A tryptophan on a loop of the target, a GAD-related domain-containing protein from Bacillales, stood out at this binding site: both the second and third helices of a 69-residue minibinder leaned against it.

Target sequence: MEHIVMSDFISIDRVTEDMCTKYSGSVPDELLNIWREFGMGTFLGGYLKLINPDDFHDILEEGYFRSEVSIPIFATSMGDIITWEDNRYVRKLNYRMGTFEGIAAGFEFFLDDLASDYFKEKYFDLAQYQEAVEQWGEPATTNVLATFHY

Starting binder: MTAEEILKKVIKLAKALGLSKNIAFQLGTYFLKKMVAKGKISKEEALPKLKKLAEEIEEEEFFKEEEKR

Predicted complex (target, then binder):
């Protein structure tokens, strides 16, 4: 299956058949096909990274209460993790804000949505990404005190 | 996992994902907040660790230049 949104994919690593076997039945077949064809790497101008779930399991457990039903499959340049949850939903985990939202009810719908500028503007914080990259220092550390009340 | 182990994982994660200094620090803040909320460390214990994280991020060569196209 070909996905136009992955046309600029840059492969960083290959996926082993052991990994595909490990996740067979737990992730969509379409994702397994992408792993076999492309491996791990980046796409959408480098904003999205197709990640190895094994590398993110520990940190997902520490920060997300639904980690037992979640498989981390992509990450964004904003540090958000995109998960395949309950073998049904695509969810975006925004650790910066502590928000966890469903963004598609199906993997093929998610891939279709990535072609939409409207979807990317709505969920990927692209305007905020540039601002976040440029902000560093006292404002970031000062927010620590304000956020510890949760 | 200890706070030090979590923050080391945050730095490793930020390197793997190509995250900016600001975003890497925000992730460390989130995870220490979770530890405080769980009662594993106090706020008083967390603040020095966040300051140390900021120093480590500033010193890491990976974070000193944004990836070019």
């Amino acid at each position: 299956m070909e996905h136009i949104v992955m046309s600029d994919f840059i492969s960083i690593d290959r996926v082993t058949e052991d990994m595909c076997t490990k996740y067979s039945g737990s992730v969509p077949d379409e994702l397994l096909n992408i792993w076999r064809e492309f491996g791990m790497g980046t796409f959408l101008g480098g904003y999205l990274k197709l990640i190895n779930p094994d590398d993110f399991h520990d940190i997902l457990e520490e920060g997300y209460f639904r980690s037992e039903v979640s498989i981390p499959i992509f990450a964004t340049s904003m540090g958000d993790i995109i998960t395949w949850e309950d073998n049904r939903y695509v969810r975006k985990l925004n650790y910066r804000m502590g928000t966890f939202e469903g963004i598609a009810a199906g993997f093929e719908f998610f891939l279709d949505d990535l072609a939409s500028d409207y979807f990317k503007e709505k969920y990927f914080d692209l305007a905020q990404y540039q601002e976040a990259v440029e902000q560093w220092g006292e404002p970031a550390t000062t927010n620590v005190l304000a956020t510890f009340h949760y | 996992m200890t706070a030090e182990e979590i923050l080391k994982k945050v730095i490793k994660l930020a390197k793997a994902l190509g995250l900016s200094k600001n975003i890497a620090f925000q992730l460390g803040t989130y995870f220490l907040k979770k530890m405080v909320a769980k009662g594993k460390i106090s706020k008083e214990e967390a603040l020095p660790k966040l300051k140390k994280l900021a120093e480590e991020i500033e010193e890491e060569e990976f974070f000193k230049e944004e990836e070019k196209r």

That tryptophan was Trp136. All structures and outcomes here were computed, so each verdict reflects a predicted interface and not a measured affinity. Each trial was compared with the working design, the best binder up to that point.

## Trial 1: L19V and Q26M

Together, L19V and Q26M were predicted to weaken binding. The binder's Leu19, in the loop after helix 1, had rested against target Ser77 and Gly79, while its Gln26 lay against target Arg96. The variant could not be placed reliably. Valine's shorter reach or the loss of a polar amide beside arginine could have been responsible.

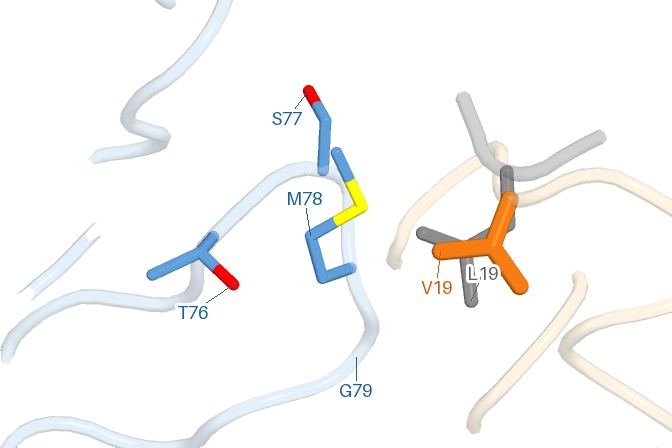
L19V near target Thr76, Ser77, Met78 and Gly79, with the old side chain gray, the new one orange and target residues blue. Dashes in these pictures mark polar contacts in a single prediction; the discussion ignores those that don't recur across predictions.

## Trial 2: F31Y

F31Y alone lowered predicted binding. Phe31, on binder helix 2, had sat among target Ile59, Glu62, Gly63 and Tyr95. Tyrosine adds only a hydroxyl, so this spot probably lacked either the room or a hydrogen-bond partner for it, though there was no dependable model to check.

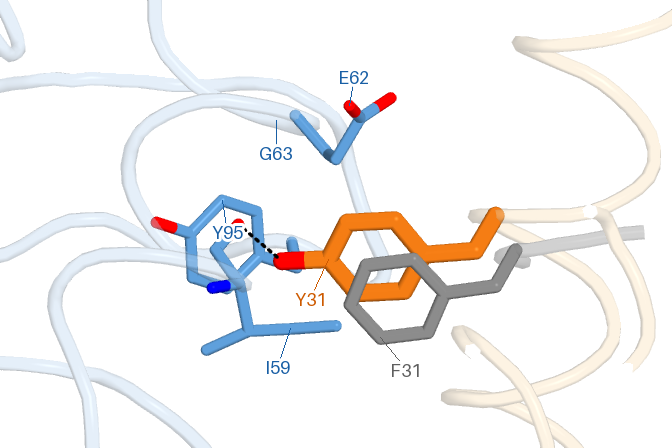
F31Y with target Ile59, Glu62, Gly63 and Tyr95.

## Trial 3: K34F and A54V

Binding was predicted to weaken with K34F and A54V. The binder's Lys34 had only grazed target Glu62 and Gly63, and its Ala54, on helix 3, had touched target Trp136. The new arrangement was uncertain. Removing a positive charge near glutamate may have hurt, as may crowding the tryptophan with a branched side chain.

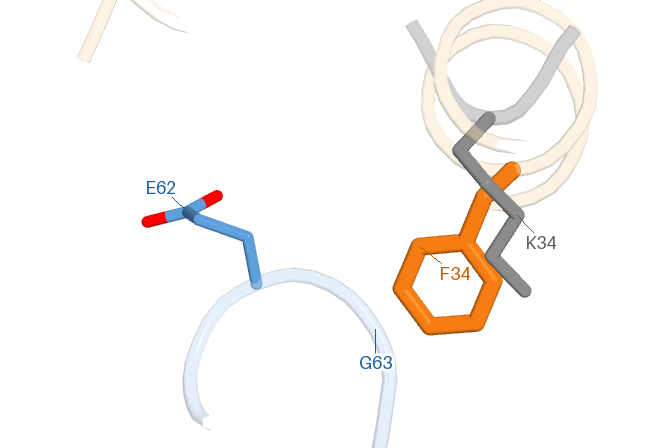
K34F beside target Glu62 and Gly63.

## Trial 4: L13Q and A37L

L13Q with A37L left predicted binding about the same, and neither was kept. On binder helix 1, Leu13 had contacted target Phe56 and Ile59. Glutamine held on to Phe56, lost Ile59 and hydrogen-bonded to the backbone of target Asp55, perhaps an even trade. The binder's Leu37 brushed target Tyr150, where alanine had made no lasting contact, and its Leu27 picked up target Gly79.

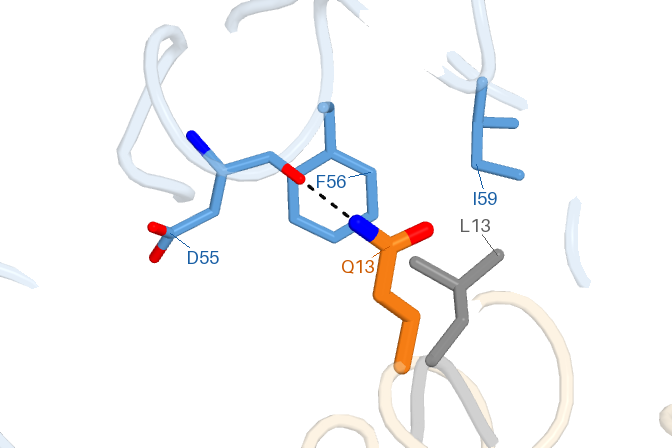
L13Q with target Asp55, Phe56 and Ile59.

## Trial 5: I6E and N22L

The pair I6E and N22L was predicted to weaken binding. Binder Ile6 had lain against target Glu62, so a glutamate there risked charge repulsion. Binder Asn22 had hydrogen-bonded to the backbone of target Ala132 and Gln135, which a leucine side chain cannot do. Either edit could explain why no convincing complex emerged.

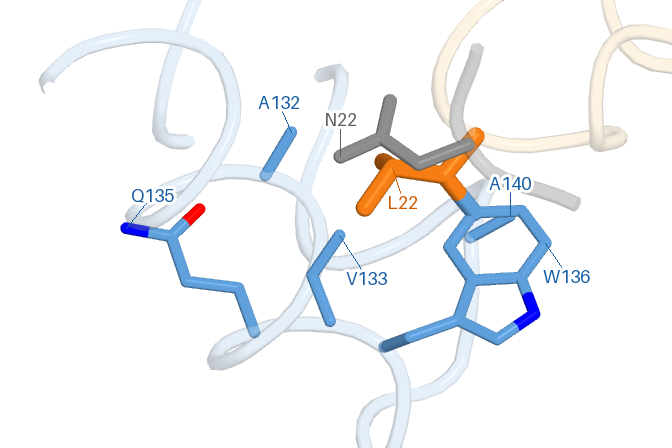
N22L among target Ala132, Val133, Gln135 and Trp136.

## Trial 6: Y30E

Predicted binding fell with Y30E. The binder's Tyr30 had hydrogen-bonded to the backbone of target Gly63 and nestled against that residue, Tyr95 and Gly98. Glutamate's placement was unresolved, but it has no ring and, when charged, cannot donate a side-chain hydrogen bond, so it probably replaced neither role.

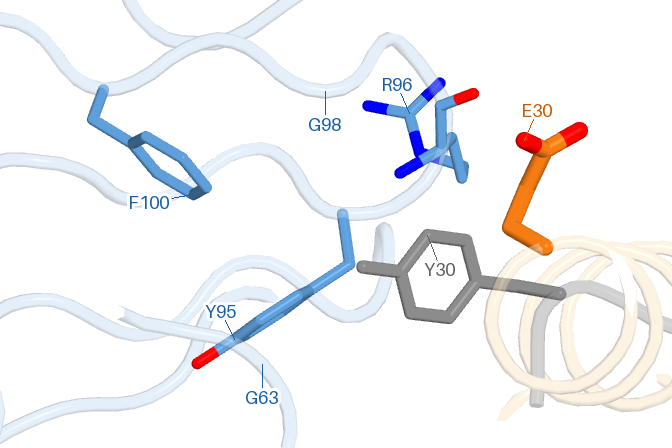
Y30E with target Gly63, Tyr95, Arg96, Gly98 and Phe100.

## Trial 7: L17F and K43E

Combining L17F and K43E weakened binding in the prediction. Binder Leu17 had fitted against target Lys49, Phe56 and Ala75, while binder Lys43 had touched target Phe148. A rigid aromatic ring may have been too bulky for the leucine's place, but without a trustworthy structure its effect could not be separated from the charge reversal.

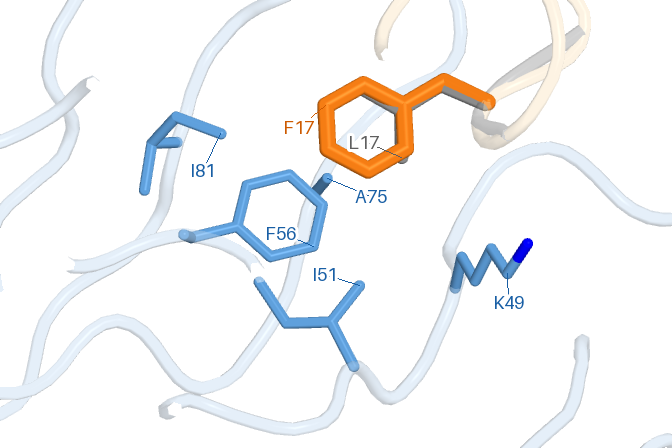
L17F overlaid on the earlier design's pose, near target Lys49, Ile51, Phe56 and Ala75.

## Trial 8: N22D and F25L

N22D and F25L were predicted to loosen binding, and the variant had no well-defined position on the target. Aspartate lacks the amide donor that binder Asn22 could offer the backbone of target Ala132 and Gln135. Binder Phe25 had spanned target Trp136, Thr141 and Val144, a surface that leucine might cover less fully.

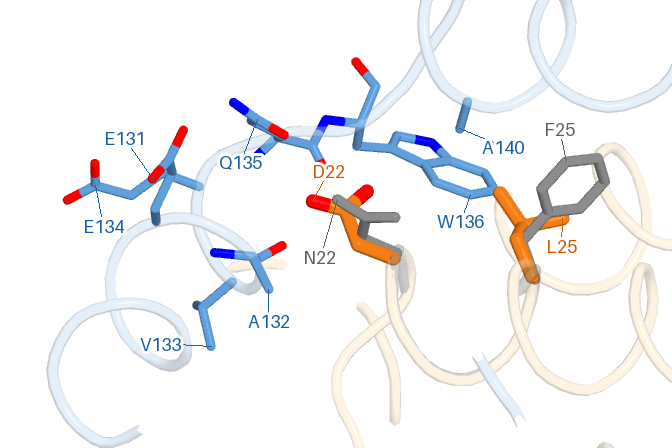
N22D and F25L overlaid on the earlier design's pose, with target Ala132, Gln135, Trp136 and Ala140.

## Trial 9: K21V

On its own, K21V was predicted to weaken binding. Lys21, at the start of binder helix 2, had lain against target Trp136. Lysine's long chain and terminal charge both suit an aromatic face, whereas valine is short and less comfortable in a helix. Those differences plausibly mattered, although valine's contacts remained unknown.

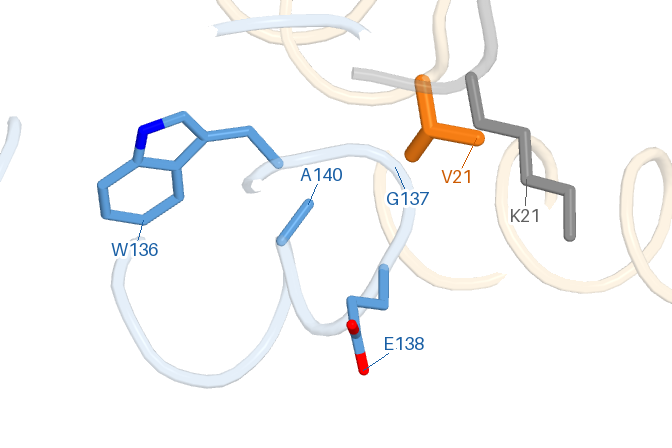
K21V near target Trp136, Gly137, Glu138 and Ala140.

## Trial 10: K33R and K43E

K33R plus K43E made no appreciable difference to predicted binding, so the working design stayed as it was. Binder Arg33 kept the lysine's contact with target Phe148 and added hydrogen bonds to the backbone of target Thr147 and Phe148. Binder residue 43 moved from Phe148 to target His149, forming a hydrogen bond there. The new bonds may have done little more than replace bonds to water.

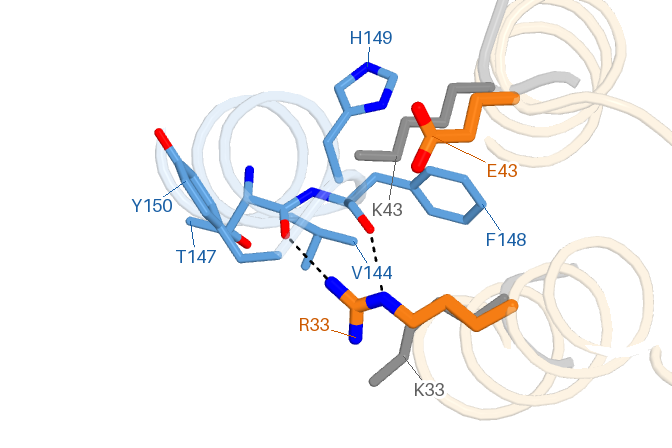
K33R and K43E with target Thr147, Phe148, His149 and Tyr150.

## Trial 11: F31G and K34I

Weaker binding was predicted for F31G with K34I. Glycine removed the binder side chain that had met target Ile59, Glu62, Gly63 and Tyr95, and it also tends to destabilize helices. Isoleucine removed a positive charge near target Glu62. An emptied contact site was a reasonable suspect, but the complex was too uncertain to confirm it.

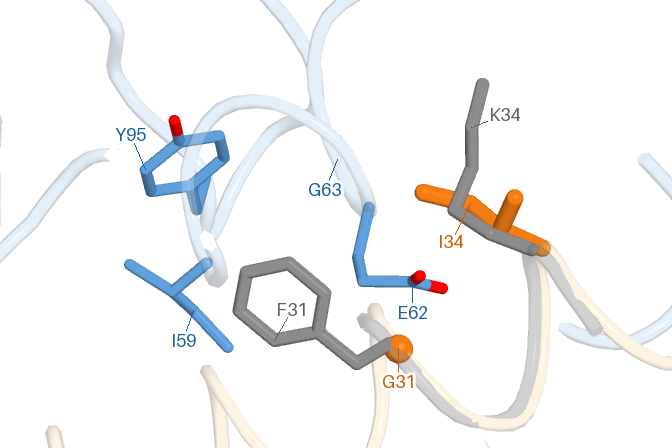
F31G and K34I overlaid on the earlier design's pose, with target Ile59, Glu62, Gly63 and Tyr95.

## Trial 12: K33M

K33M reduced predicted binding and left the docking unsettled. Binder Lys33 had rested on target Phe148, and methionine offers similar length without the charge. Since arginine had been tolerated alongside K43E, a positive, hydrogen-bonding tip seemed useful near this ring and its neighboring backbone.

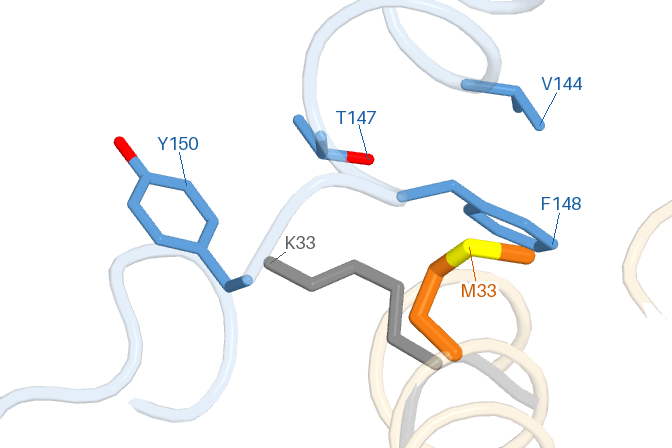
K33M overlaid on the earlier design's pose, near target Val144, Thr147, Phe148 and Tyr150.

## Trial 13: I6H and T29I

I6H and T29I were predicted to weaken binding severely. The binder's Ile6 had contacted target Glu62, and its Thr29 had contacted target Val144. No reliable complex was obtained, and the old contacts did not explain so large a loss, since isoleucine beside valine would ordinarily look compatible.

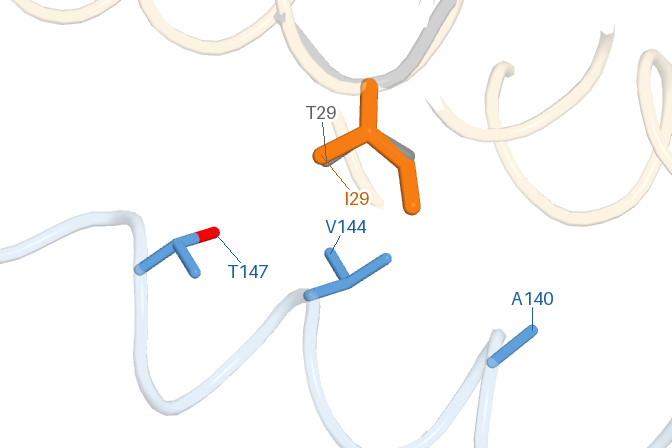
T29I overlaid on the earlier design's pose, beside target Ala140, Val144 and Thr147.

## Trial 14: L13I and L27I

L13I and L27I were predicted to strengthen binding, and both entered the working design. Binder Ile13 retained the contacts with target Phe56 and Ile59, while binder residue 27 shifted from target Tyr95 to Gly79. Elsewhere, the backbone of binder Met1 gained a hydrogen bond to target Glu62, and binder Lys9 gained one to the backbone of target Asp55. Binder Val36 lost touch with target Phe148.

Isoleucine is as hydrophobic as leucine but branches closer to the backbone, so the gain may have come from a subtly different seating. Neither edit could be credited alone.

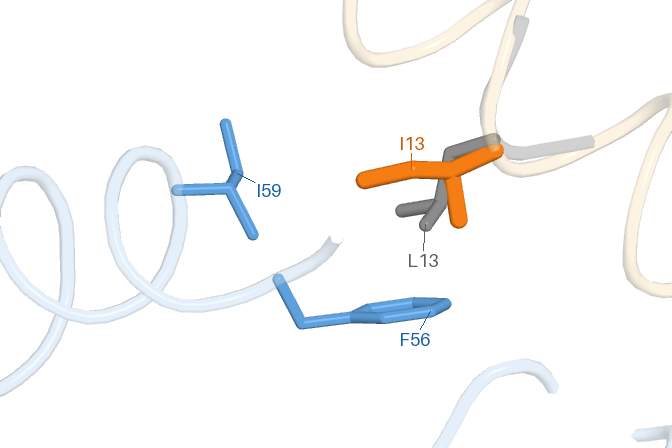
L13I against target Phe56 and Ile59.

## Trial 15: L17G and A54F

With L17G and A54F, predicted binding dropped sharply, and both were discarded. Binder Leu17 had contacted target Lys49, Phe56 and Ala75, with its backbone hydrogen-bonded to Lys49. Binder Ala54 had just skimmed target Trp136 and Thr141. The variant could not be positioned with any certainty. Glycine may have left a hollow at one site while phenylalanine overfilled the other.

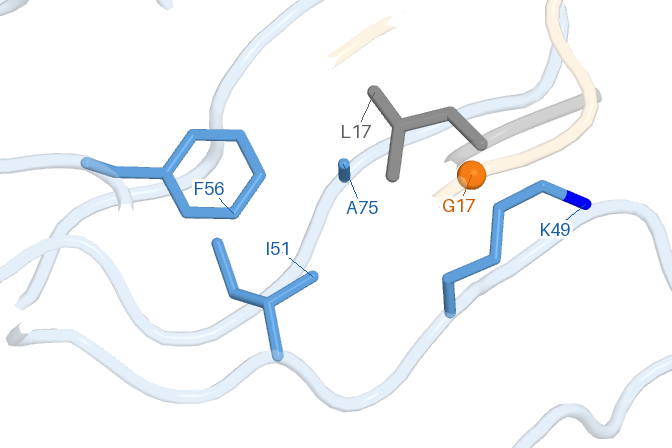
L17G overlaid on the earlier design's pose, with target Lys49, Ile51, Phe56 and Ala75.

## Trial 16: F31L

F31L was predicted to strengthen binding greatly and was kept. Binder Leu31 still met target Ile59, Glu62 and Tyr95 but gave up Gly63, which binder Tyr30 now pressed against. The binder's Ile27 also gained target Tyr95, and its Ile23 gained target Arg96. A smaller, more flexible hydrophobic side chain probably let helix 2 settle better. That reading also fitted the earlier variants, with tyrosine too large and glycine offering nothing to fill the space.

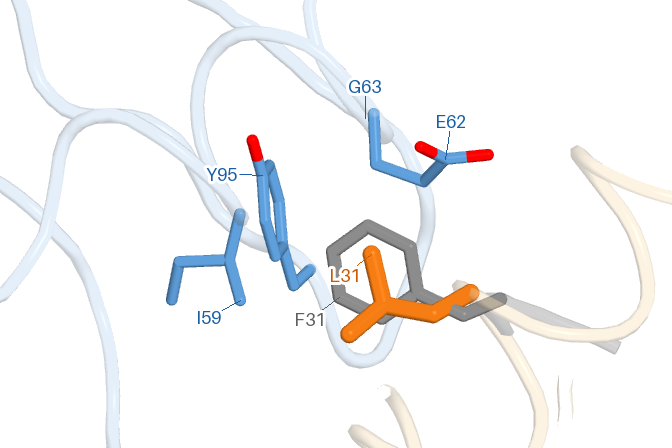
F31L with target Ile59, Glu62, Gly63 and Tyr95.

## The final design and the target's preferences

The best design came from trial 16 and carried L13I, L27I and F31L. Its interface was modelled with confidence, and its predicted binding was far stronger than that of the starting binder.

Final binder: MTAEEILKKVIKIAKALGLSKNIAFQIGTYLLKKMVAKGKISKEEALPKLKKLAEEIEEEEFFKEEEKR

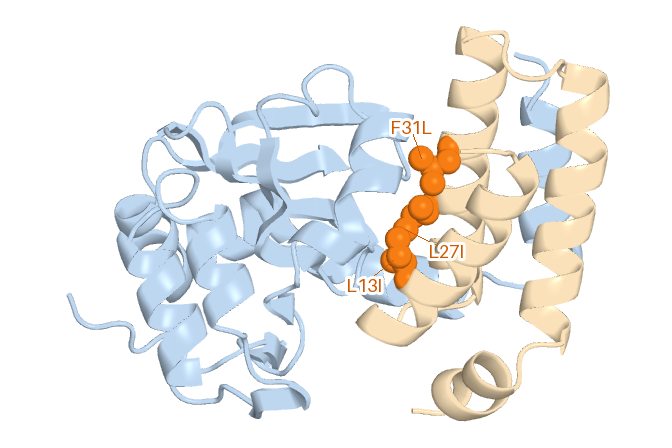
The whole final complex, with the target pale blue, the binder pale orange and the side chains changed from the start as orange spheres.

The predictions favored medium-sized aliphatic side chains facing target Phe56, Ile59, Gly79 and Tyr95. On the binder, that meant isoleucines at 13 and 27, tested as a pair, leucine at 17 and, most clearly, leucine at 31. They also favored keeping binder Tyr30 against target Gly63 and Tyr95, and long, positively charged side chains at binder positions 21 and 33 beside target Trp136 and Phe148. The binder's backbone-binding Asn22 and aromatic Phe25 looked worth preserving, as did its Ile6, Thr29 and small Ala54, though that evidence came only from paired edits.

The clearest binder changes to avoid were tyrosine at 31, glutamate at 30, valine at 21 and methionine at 33. Glycine at a hydrophobic contact also featured only in variants with weaker predicted binding. Extra hydrogen bonds did not guarantee a gain, and the predictions responded best to small changes in hydrophobic shape that left the polar side chains in place.